Nanobody Substitutions at the Surface of YopX

The target is the YopX protein from Nekkelsvirus, or possibly one domain of it: MKKQVIILSTDSGDWEGMYINGKLIDEGHTLGEGNNKIYLLEQSEIHGFNSGDVEFKELTESDSENVANYGCMLDSISDYIDAYTS

The starting nanobody, numbered sequentially along its chain: EVQLVESGGGLVQPGGSLRLSCTTSTSISSLRAVGWYRQAPGKQRELVASITSFDSTNYADSMKGRFTISRDNARNTVFLEMNNLTTEDTAVYYCNAVRILPGGIIIEYWGQGTQVTVSS

The predicted pose of the binder on its target:
């Protein structure tokens, strides 16, 4: 069964989180210190997904403001109320 | 309910250093973020530094290079190492913690604050 892998970023791009099957696995200013290819290769081996199946999405302005205010992303991607666009 | 207890504040000369500690009453790994805010008289409370449960750190621009946040999960403690202090760093420093509940509910907890005074 294919895992759903989403890299979700704030609207400014200042913070990112990786969600696997809707659950937050990692977060920070830039995942992989900006080296997305190496980061995704490493994570794909750890968590068992294909790096080509990763989706990149952006939070709404409202959800981005909350991340900036609290310094962390939500634990479940479904708790963002219609929060991202593909 | 999470209790946060700060310690390590005090009087220090300009150029000096202090280390603040914030001990949590629950496992710190169950808190999504723990950090430090400060408030000087007549000013708004401002972020100093925070660290998430994934060890990602966030620093206010003016604190970069001088302050270091870290955590010790075994001791349920977050540390703020403050170096090269100036009189402008004089403030009450508050520990803050964030817990996230199902449904995306964000709960904040605040400590009582610890006074840091930088004066010759």
């Amino acid at each position: 069964m294919k895992k759903q892998v989403i890299i979700l970023s704030t609207d400014s791009g200042d913070w990112e989180g990786m969600y696997i099957n809707g659950k937050l696995i990692d977060e920070g200013h830039t995942l992989g210190e900006g080296n997305n290819k190496i980061y995704l290769l490493e994570q794909s081996e750890i968590h068992g997904f294909n790096s080509g199946d990763v989706e990149f999405k952006e939070l709404t302005e409202s959800d981005s403001e909350n991340v900036a205010n609290y310094g962390c992303m939500l634990d479940s991607i479904s708790d963002y109320i219609d929060a991202y666009t593909s | 309910e999470v209790q946060l207890v700060e310690s390590g504040g005090g009087l220090v000369q300009p150029g000096g250093s202090l280390r603040l500690s914030c001990t949590t009453s629950t496992s710190i790994s169950s808190l999504r973020a723990v950090g430090w805010y400060r408030q000087a008289p007549g000013k708004q409370r401002e972020l100093v530094a925070s660290i998430t449960s994934f060890d990602s750190t966030n620093y206010a621009d003016s604190m970069k290079g001088r302050f270091t946040i870290s955590r010790d999960n075994a001791r349920n403690t977050v540390f703020l190492e403050m170096n090269n202090l100036t009189t402008e760093d004089t403030a009450v420093y508050y520990c803050n913690a964030v817990r996230i509940l199902p449904g995306g509910i964000i709960i904040e907890y605040w400590g009582q604050g610890t006074q840091v005074t930088v004066s010759s």

All structures and binding effects here are model predictions, and experiments might show something different.

We begin with S56V in CDR2 and G103P in CDR3, and their predicted effect on binding is positive. The binder's S56 rests against target W15 and hydrogen bonds to the backbone of E27. Valine gives up that bond but lies against a wider patch of the target: W15, E27, G28 and H29. At binder position 103, proline loses glycine's backbone hydrogen bond to target D79 and only grazes it.

Elsewhere, binder T52 gains a hydrogen bond to target E27 and contact with C72, while binder A33 and I106 let go of target C72 and L74, respectively. The broader nonpolar contact at 56 is a plausible reason for the gain, though this round cannot separate the two substitutions. Both go forward into the best design so far, which we call the incumbent.

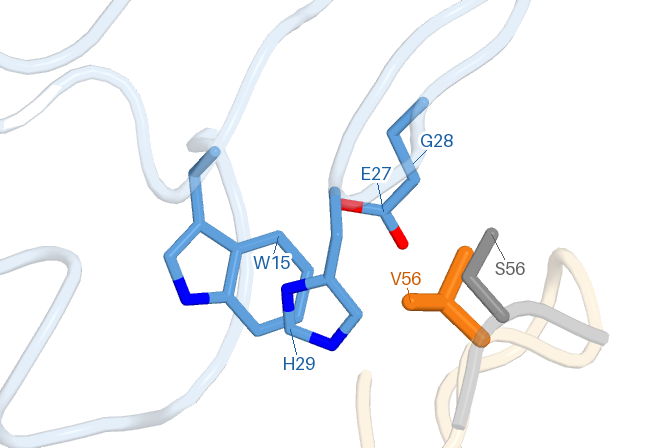
S56V beside target W15, E27, G28 and H29, with the old side chain in gray, the new one in orange and target residues in blue. The close-ups each come from a single predicted structure, whose polar contacts are dashed; the text counts only contacts that most of the models share.

With P102Y and I106L introduced in CDR3, predicted affinity falls sharply. Tyrosine at 102 only brushes target D79, as proline does, and leucine at 106 keeps isoleucine's contact with target Y70. The one contact lost is between binder V56 and target H29, which hardly explains so large a drop. The incumbent stays.

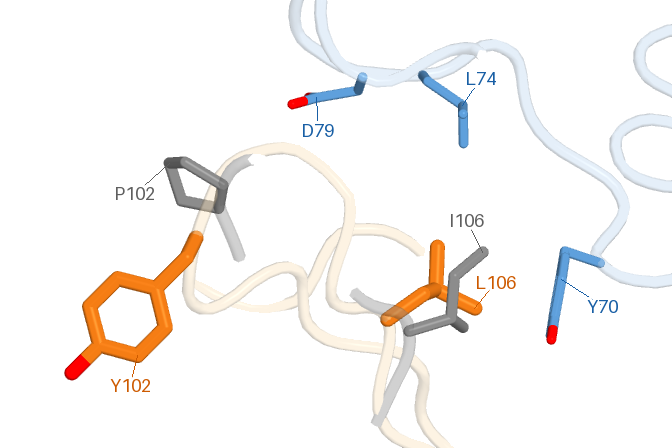
I106L and P102Y with target Y70, L74 and D79.

The predicted affinity of the variant with R32Y and I106G comes out far behind the incumbent's. In CDR1, the binder's R32 forms salt bridges with target E27 and D75, lies against C72 and hydrogen bonds to the backbone of M73. Tyrosine has no positive charge to offer those acids, and glycine at 106 has no side chain to set against target Y70. Either loss could matter, but the variant has no reliable modelled pose to inspect. We keep neither substitution.

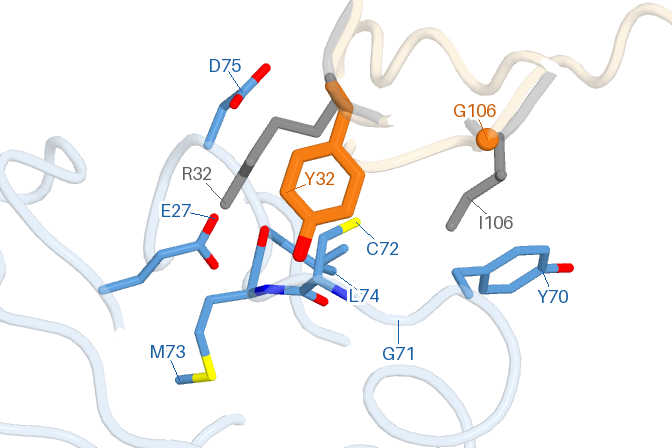
R32Y and I106G laid onto the earlier design's pose, with target E27 and the stretch from Y70 to D75.

For T52Y with V56L, both in CDR2, the predicted result is a large loss. The binder's T52 sits among target W15, E27 and C72 and hydrogen bonds to E27, while V56 covers the adjoining patch. Both replacements are larger, so crowding is a reasonable guess, although the variant cannot be placed on the target with confidence. The incumbent stands.

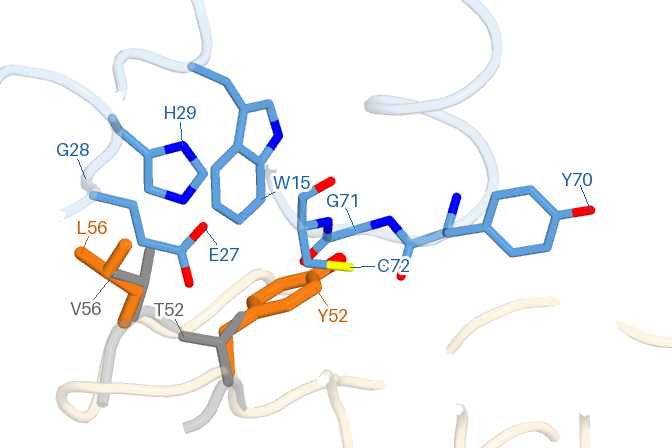
T52Y and V56L laid onto the earlier design's pose, near target W15, E27 to H29 and Y70 to C72.

Modelling F54I with G104W suggests much poorer binding. The binder's F54, in CDR2, lies along a target strand from L24 to E27, and isoleucine no longer reaches I25. In CDR3, G104 makes a backbone hydrogen bond to target D79. Tryptophan replaces it with a hydrogen bond to target D63 and contacts with N66, V67, Y70, L74 and Y80.

That sounds like a good trade, but the whole binder shifts. Its P102 and P103 settle against target D79 and I81, while its T52 loses target W15 and C72 and its V56 loses G28. The new contacts seem to come at the expense of the CDR2 fit, and we leave this pair behind.

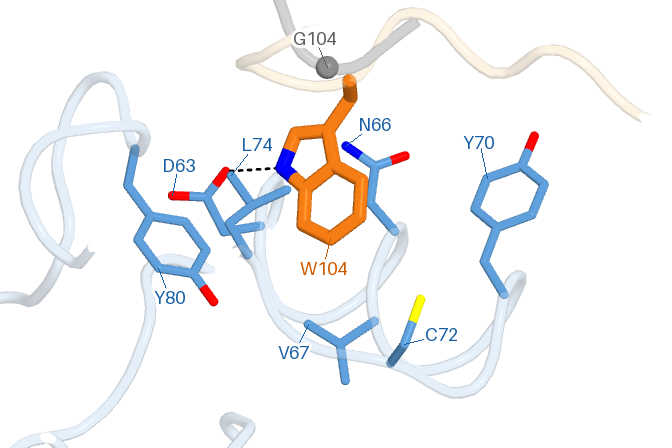
G104W, with the old binder laid onto the new pose, among target D63, N66, V67, Y70, C72, L74 and Y80.

The thing to know about T57R, in CDR2, is that it is predicted to weaken the interaction. The binder's T57 hydrogen bonds to target H29 through its backbone, and arginine keeps that bond and adds nothing. The contacts do not explain the decline. Threonine stays.

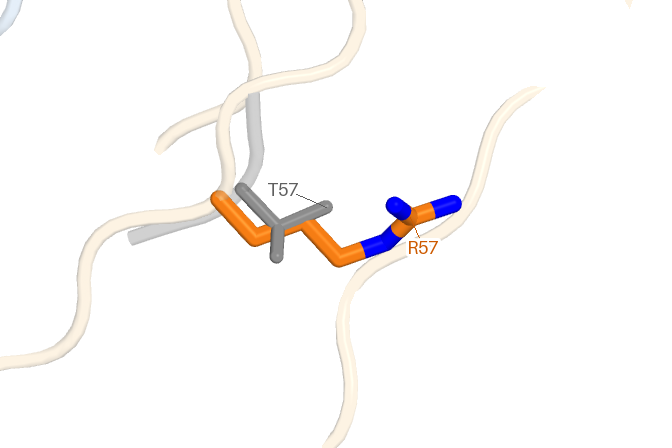
T57R, with no target residue close enough to be drawn.

The predicted effect of V98L, in CDR3, is positive. Valine hardly reaches Y70, on a target helix, whereas leucine, one carbon longer, sits against it. Binder E108 loses its own contact with that tyrosine. An aromatic ring is a natural partner for a nonpolar side chain, so the extra reach probably accounts for the gain. This time the substitution comes alone and earns the credit, and L98 joins the incumbent.

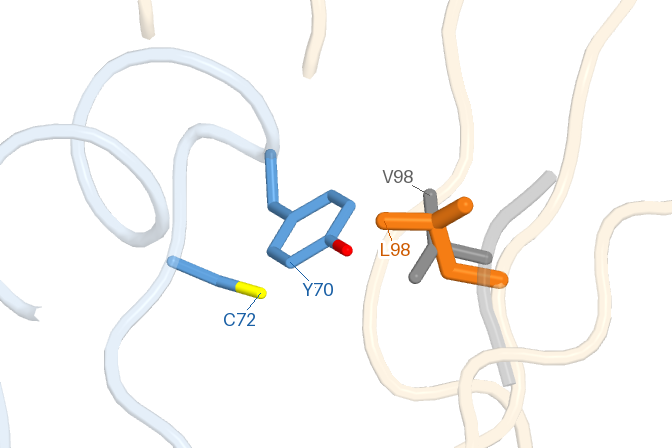
V98L beside target Y70 and C72.

With A33V in CDR1 and I100T in CDR3, predicted affinity rises. The incumbent's A33 has no steady contact with the target, and valine bridges the gap to target C72. The binder's I100 rests on target L74 and D75, and threonine exchanges that packing for a hydrogen bond to D75.

Both make chemical sense: a slightly larger nonpolar group meets a cysteine, and a hydroxyl meets a carboxylate. We cannot say how the gain divides between them. Both are carried forward.

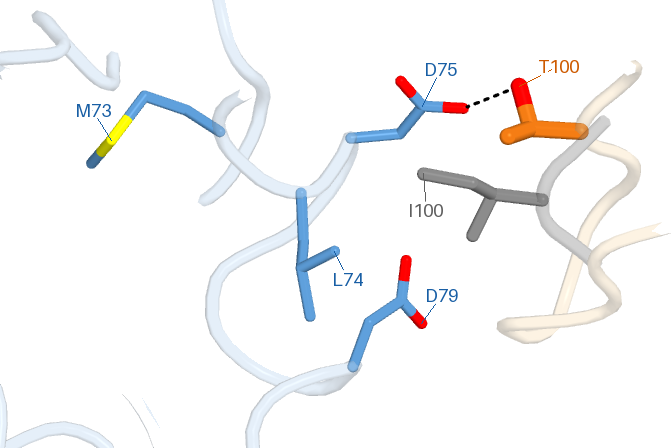
I100T with target M73, L74, D75 and D79.

Set against this new incumbent, the variant with V33A and T52R comes out far behind in predicted affinity. It shortens the binder side chain that touches target C72, and puts a long, charged one where T52 fits among target W15, E27 and C72. No trustworthy pose emerges. Earlier designs dock with alanine at 33, so suspicion falls more on the arginine, even with an acid nearby, but it is not tested alone. We keep V33 and T52.

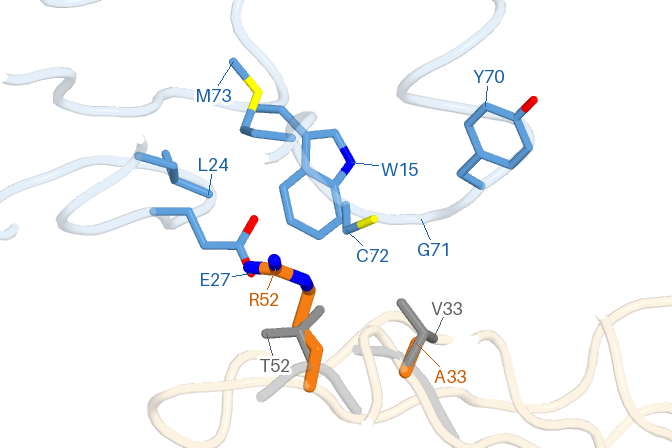
T52R and V33A laid onto the earlier design's pose, near target W15, L24, E27 and Y70 to M73.

The computed verdict on T52W with N58L, both in CDR2, is a large loss. In the incumbent, both positions touch target W15, and T52 also supplies its hydrogen bond to E27. Again the model finds no convincing way to dock the variant. Tyrosine, arginine and tryptophan at 52 all give this result, which suggests that the site has little spare room, though each comes with a second substitution. The incumbent is unchanged.

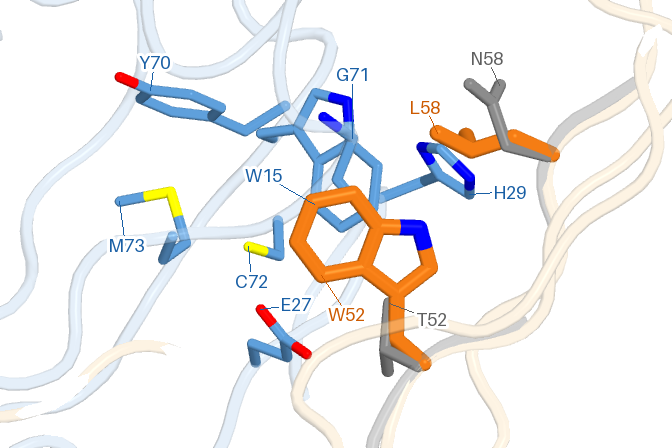
T52W and N58L laid onto the earlier design's pose, near target W15, E27, H29 and Y70 to M73.

Restoring two starting residues, with V56S and L98V, points to much poorer predicted binding. Serine at 56 keeps target W15 and regains the hydrogen bond to the E27 backbone, but gives up packing against E27, G28 and H29. Valine at 98 falls back to skimming target Y70. Binder N58 picks up a hydrogen bond to target H29, yet the added polar bonds apparently cannot make up for the lost packing. We retain V56 and L98.

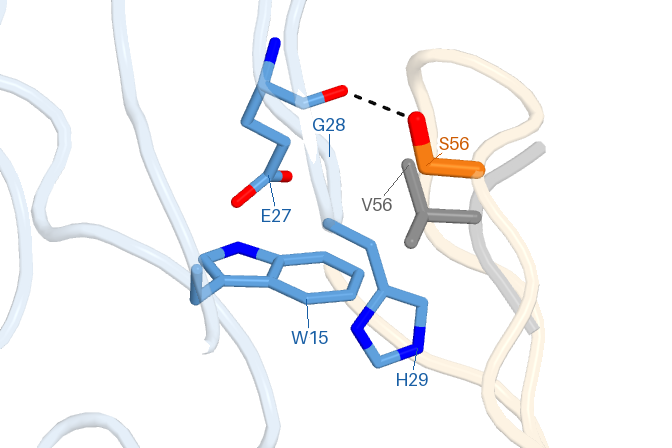
V56S with target W15, E27, G28 and H29.

What matters about R32N with F54R is that the pair is predicted to weaken the interaction greatly. Asparagine at 32 manages a hydrogen bond to target D75, but arginine's salt bridges and its contacts with C72 and M73 are gone. Arginine at 54 hydrogen bonds to the backbone of target L24 and touches L24 and E27, leaving I25 and D26 uncovered. Binder V56 also loses target H29. A positive charge at 54 seems no replacement for one at 32, though the missing ring may cost as well. Neither substitution is kept.

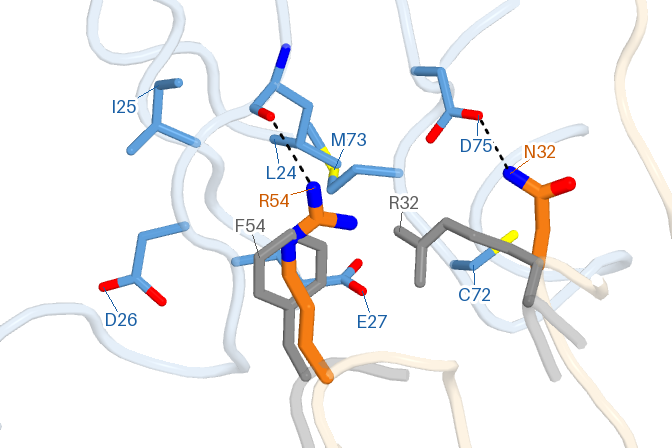
F54R and R32N with target L24 to E27, C72, M73 and D75.

The predicted effect of F54L alone is negative. Leucine still meets target L24, D26 and E27 but, like isoleucine and arginine, misses I25. Binder N58 gains contact with target H29, without rescuing the result. Being nonpolar appears not to be enough here: a broad, flat ring probably covers this strand better. F54 remains.

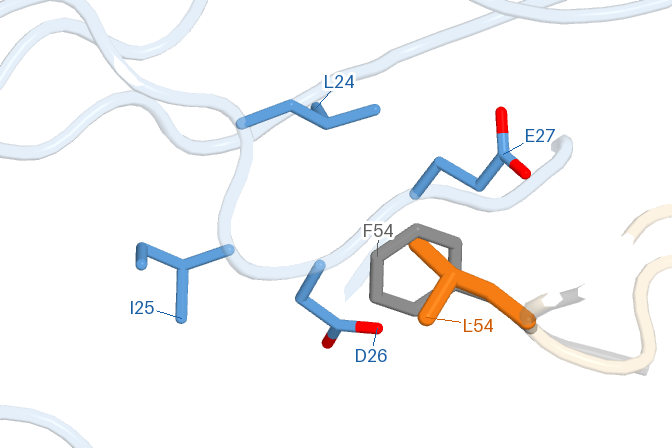
F54L along target L24, I25, D26 and E27.

With N58S introduced, predicted affinity holds about steady. The binder's asparagine lies against target W15, and serine trades that contact for a hydrogen bond to H29. The two interactions may be of similar value, or neither may contribute much. With no clear gain, the incumbent keeps N58.

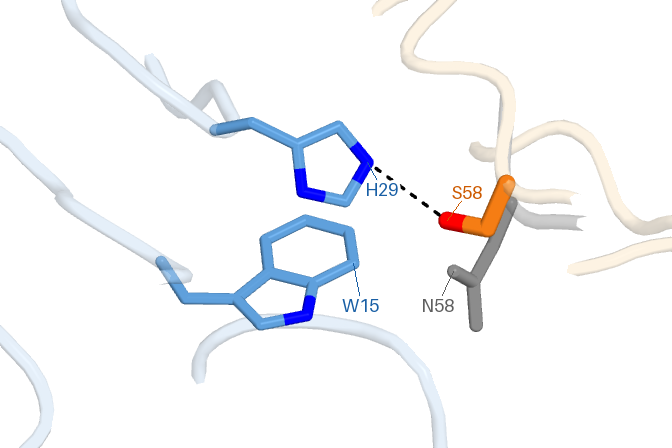
N58S with target W15 and H29.

The variant with F54Y and L98A comes out behind the incumbent in predicted affinity. Tyrosine at 54 preserves contact with the target strand from L24 to E27 and adds a hydrogen bond to the L24 backbone. Alanine at 98 loses target Y70 and has no steady partner. Given what leucine gains over valine there, the alanine is the likelier cause, but tyrosine's own effect stays unknown. We take neither forward.

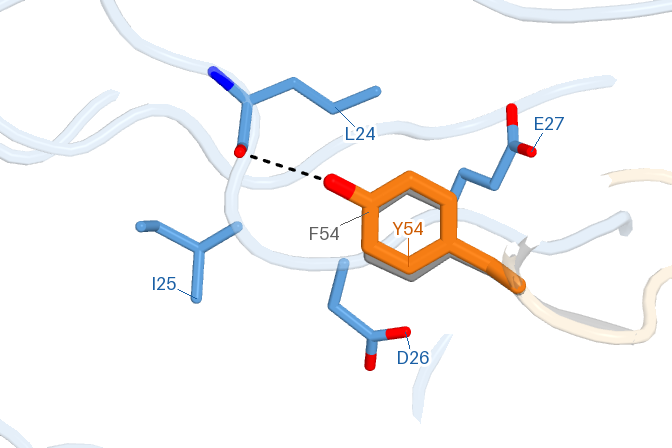
F54Y along target L24, I25, D26 and E27.

For V33M, the prediction is a large loss in binding. Methionine touches target C72 just as valine does, but binder T52 loses its contact with target W15. Perhaps the longer side chain crowds the site and disturbs CDR2, although the contacts only partly explain a drop of this size. V33 stays.

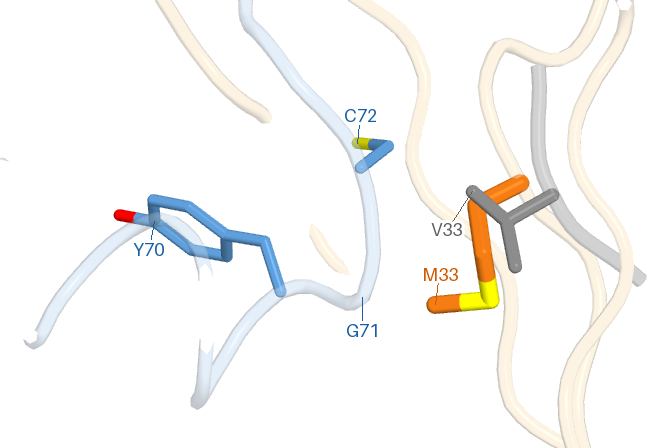
V33M beside target Y70, G71 and C72.

Modelling V56S by itself suggests much poorer binding. Serine touches target W15 and E27 and hydrogen bonds to the E27 backbone, but loses G28 and H29. Here position 56 is isolated, and valine's wider nonpolar coverage appears to be worth considerably more than serine's hydrogen bond. That also supports a role for S56V in the opening round's gain. The incumbent holds.

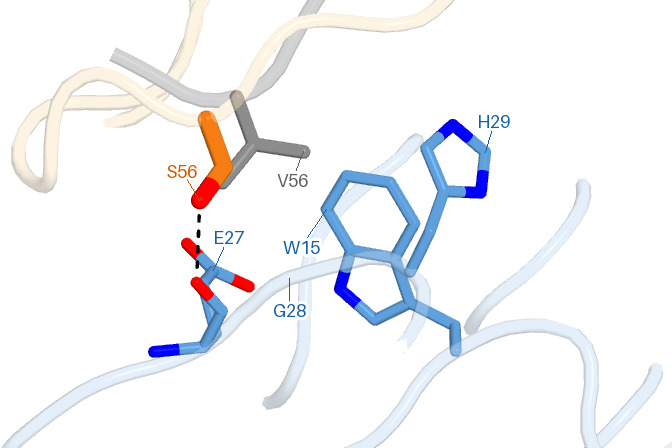
V56S alone, with target W15, E27, G28 and H29.

The best design overall therefore carries A33V, S56V, V98L, I100T and G103P. It is predicted to bind far better than the starting nanobody, and its modelled interface is a confident one.

Its sequence is: EVQLVESGGGLVQPGGSLRLSCTTSTSISSLRVVGWYRQAPGKQRELVASITSFDVTNYADSMKGRFTISRDNARNTVFLEMNNLTTEDTAVYYCNALRTLPPGIIIEYWGQGTQVTVSS

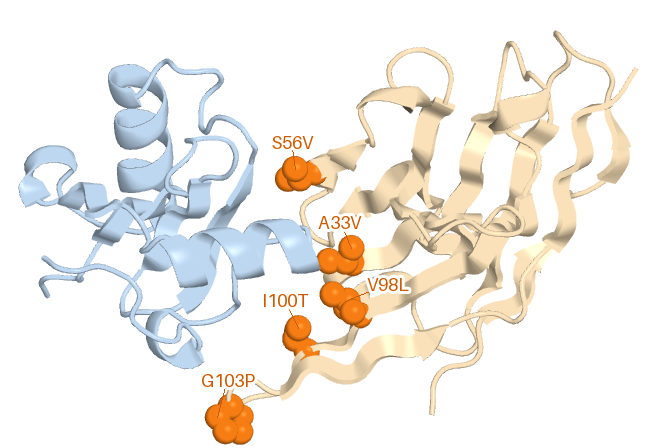
The whole final complex, with the target in pale blue, the binder in pale orange and the side chains that differ from the start as orange spheres.

So what does this target want from a binder? The predictions most clearly favor closely fitted packing: valine at 56 over target W15 and E27 to H29, leucine at 98 against Y70, and an aromatic ring at 54 along L24 to E27. They also favor valine at 33 against target C72 together with threonine at 100 bonding to D75, a gain seen only as a pair.

Around these, the favored design keeps arginine at 32 between target E27 and D75, a small threonine at 52 bonding to E27, and isoleucine at 106 against Y70. Binder G104 and T57 make backbone hydrogen bonds to target D79 and H29, respectively. Position 58 accepts asparagine or serine, and the separate value of P103 is untested.

On their own, methionine at 33, leucine at 54, serine at 56 and arginine at 57 are all predicted to weaken binding. From paired substitutions, the predictions also caution against bulk at 52 or 104, removing the charge at 32, and shortening 98. They favor side chains just large enough to reach the target while leaving their neighbors' contacts in place.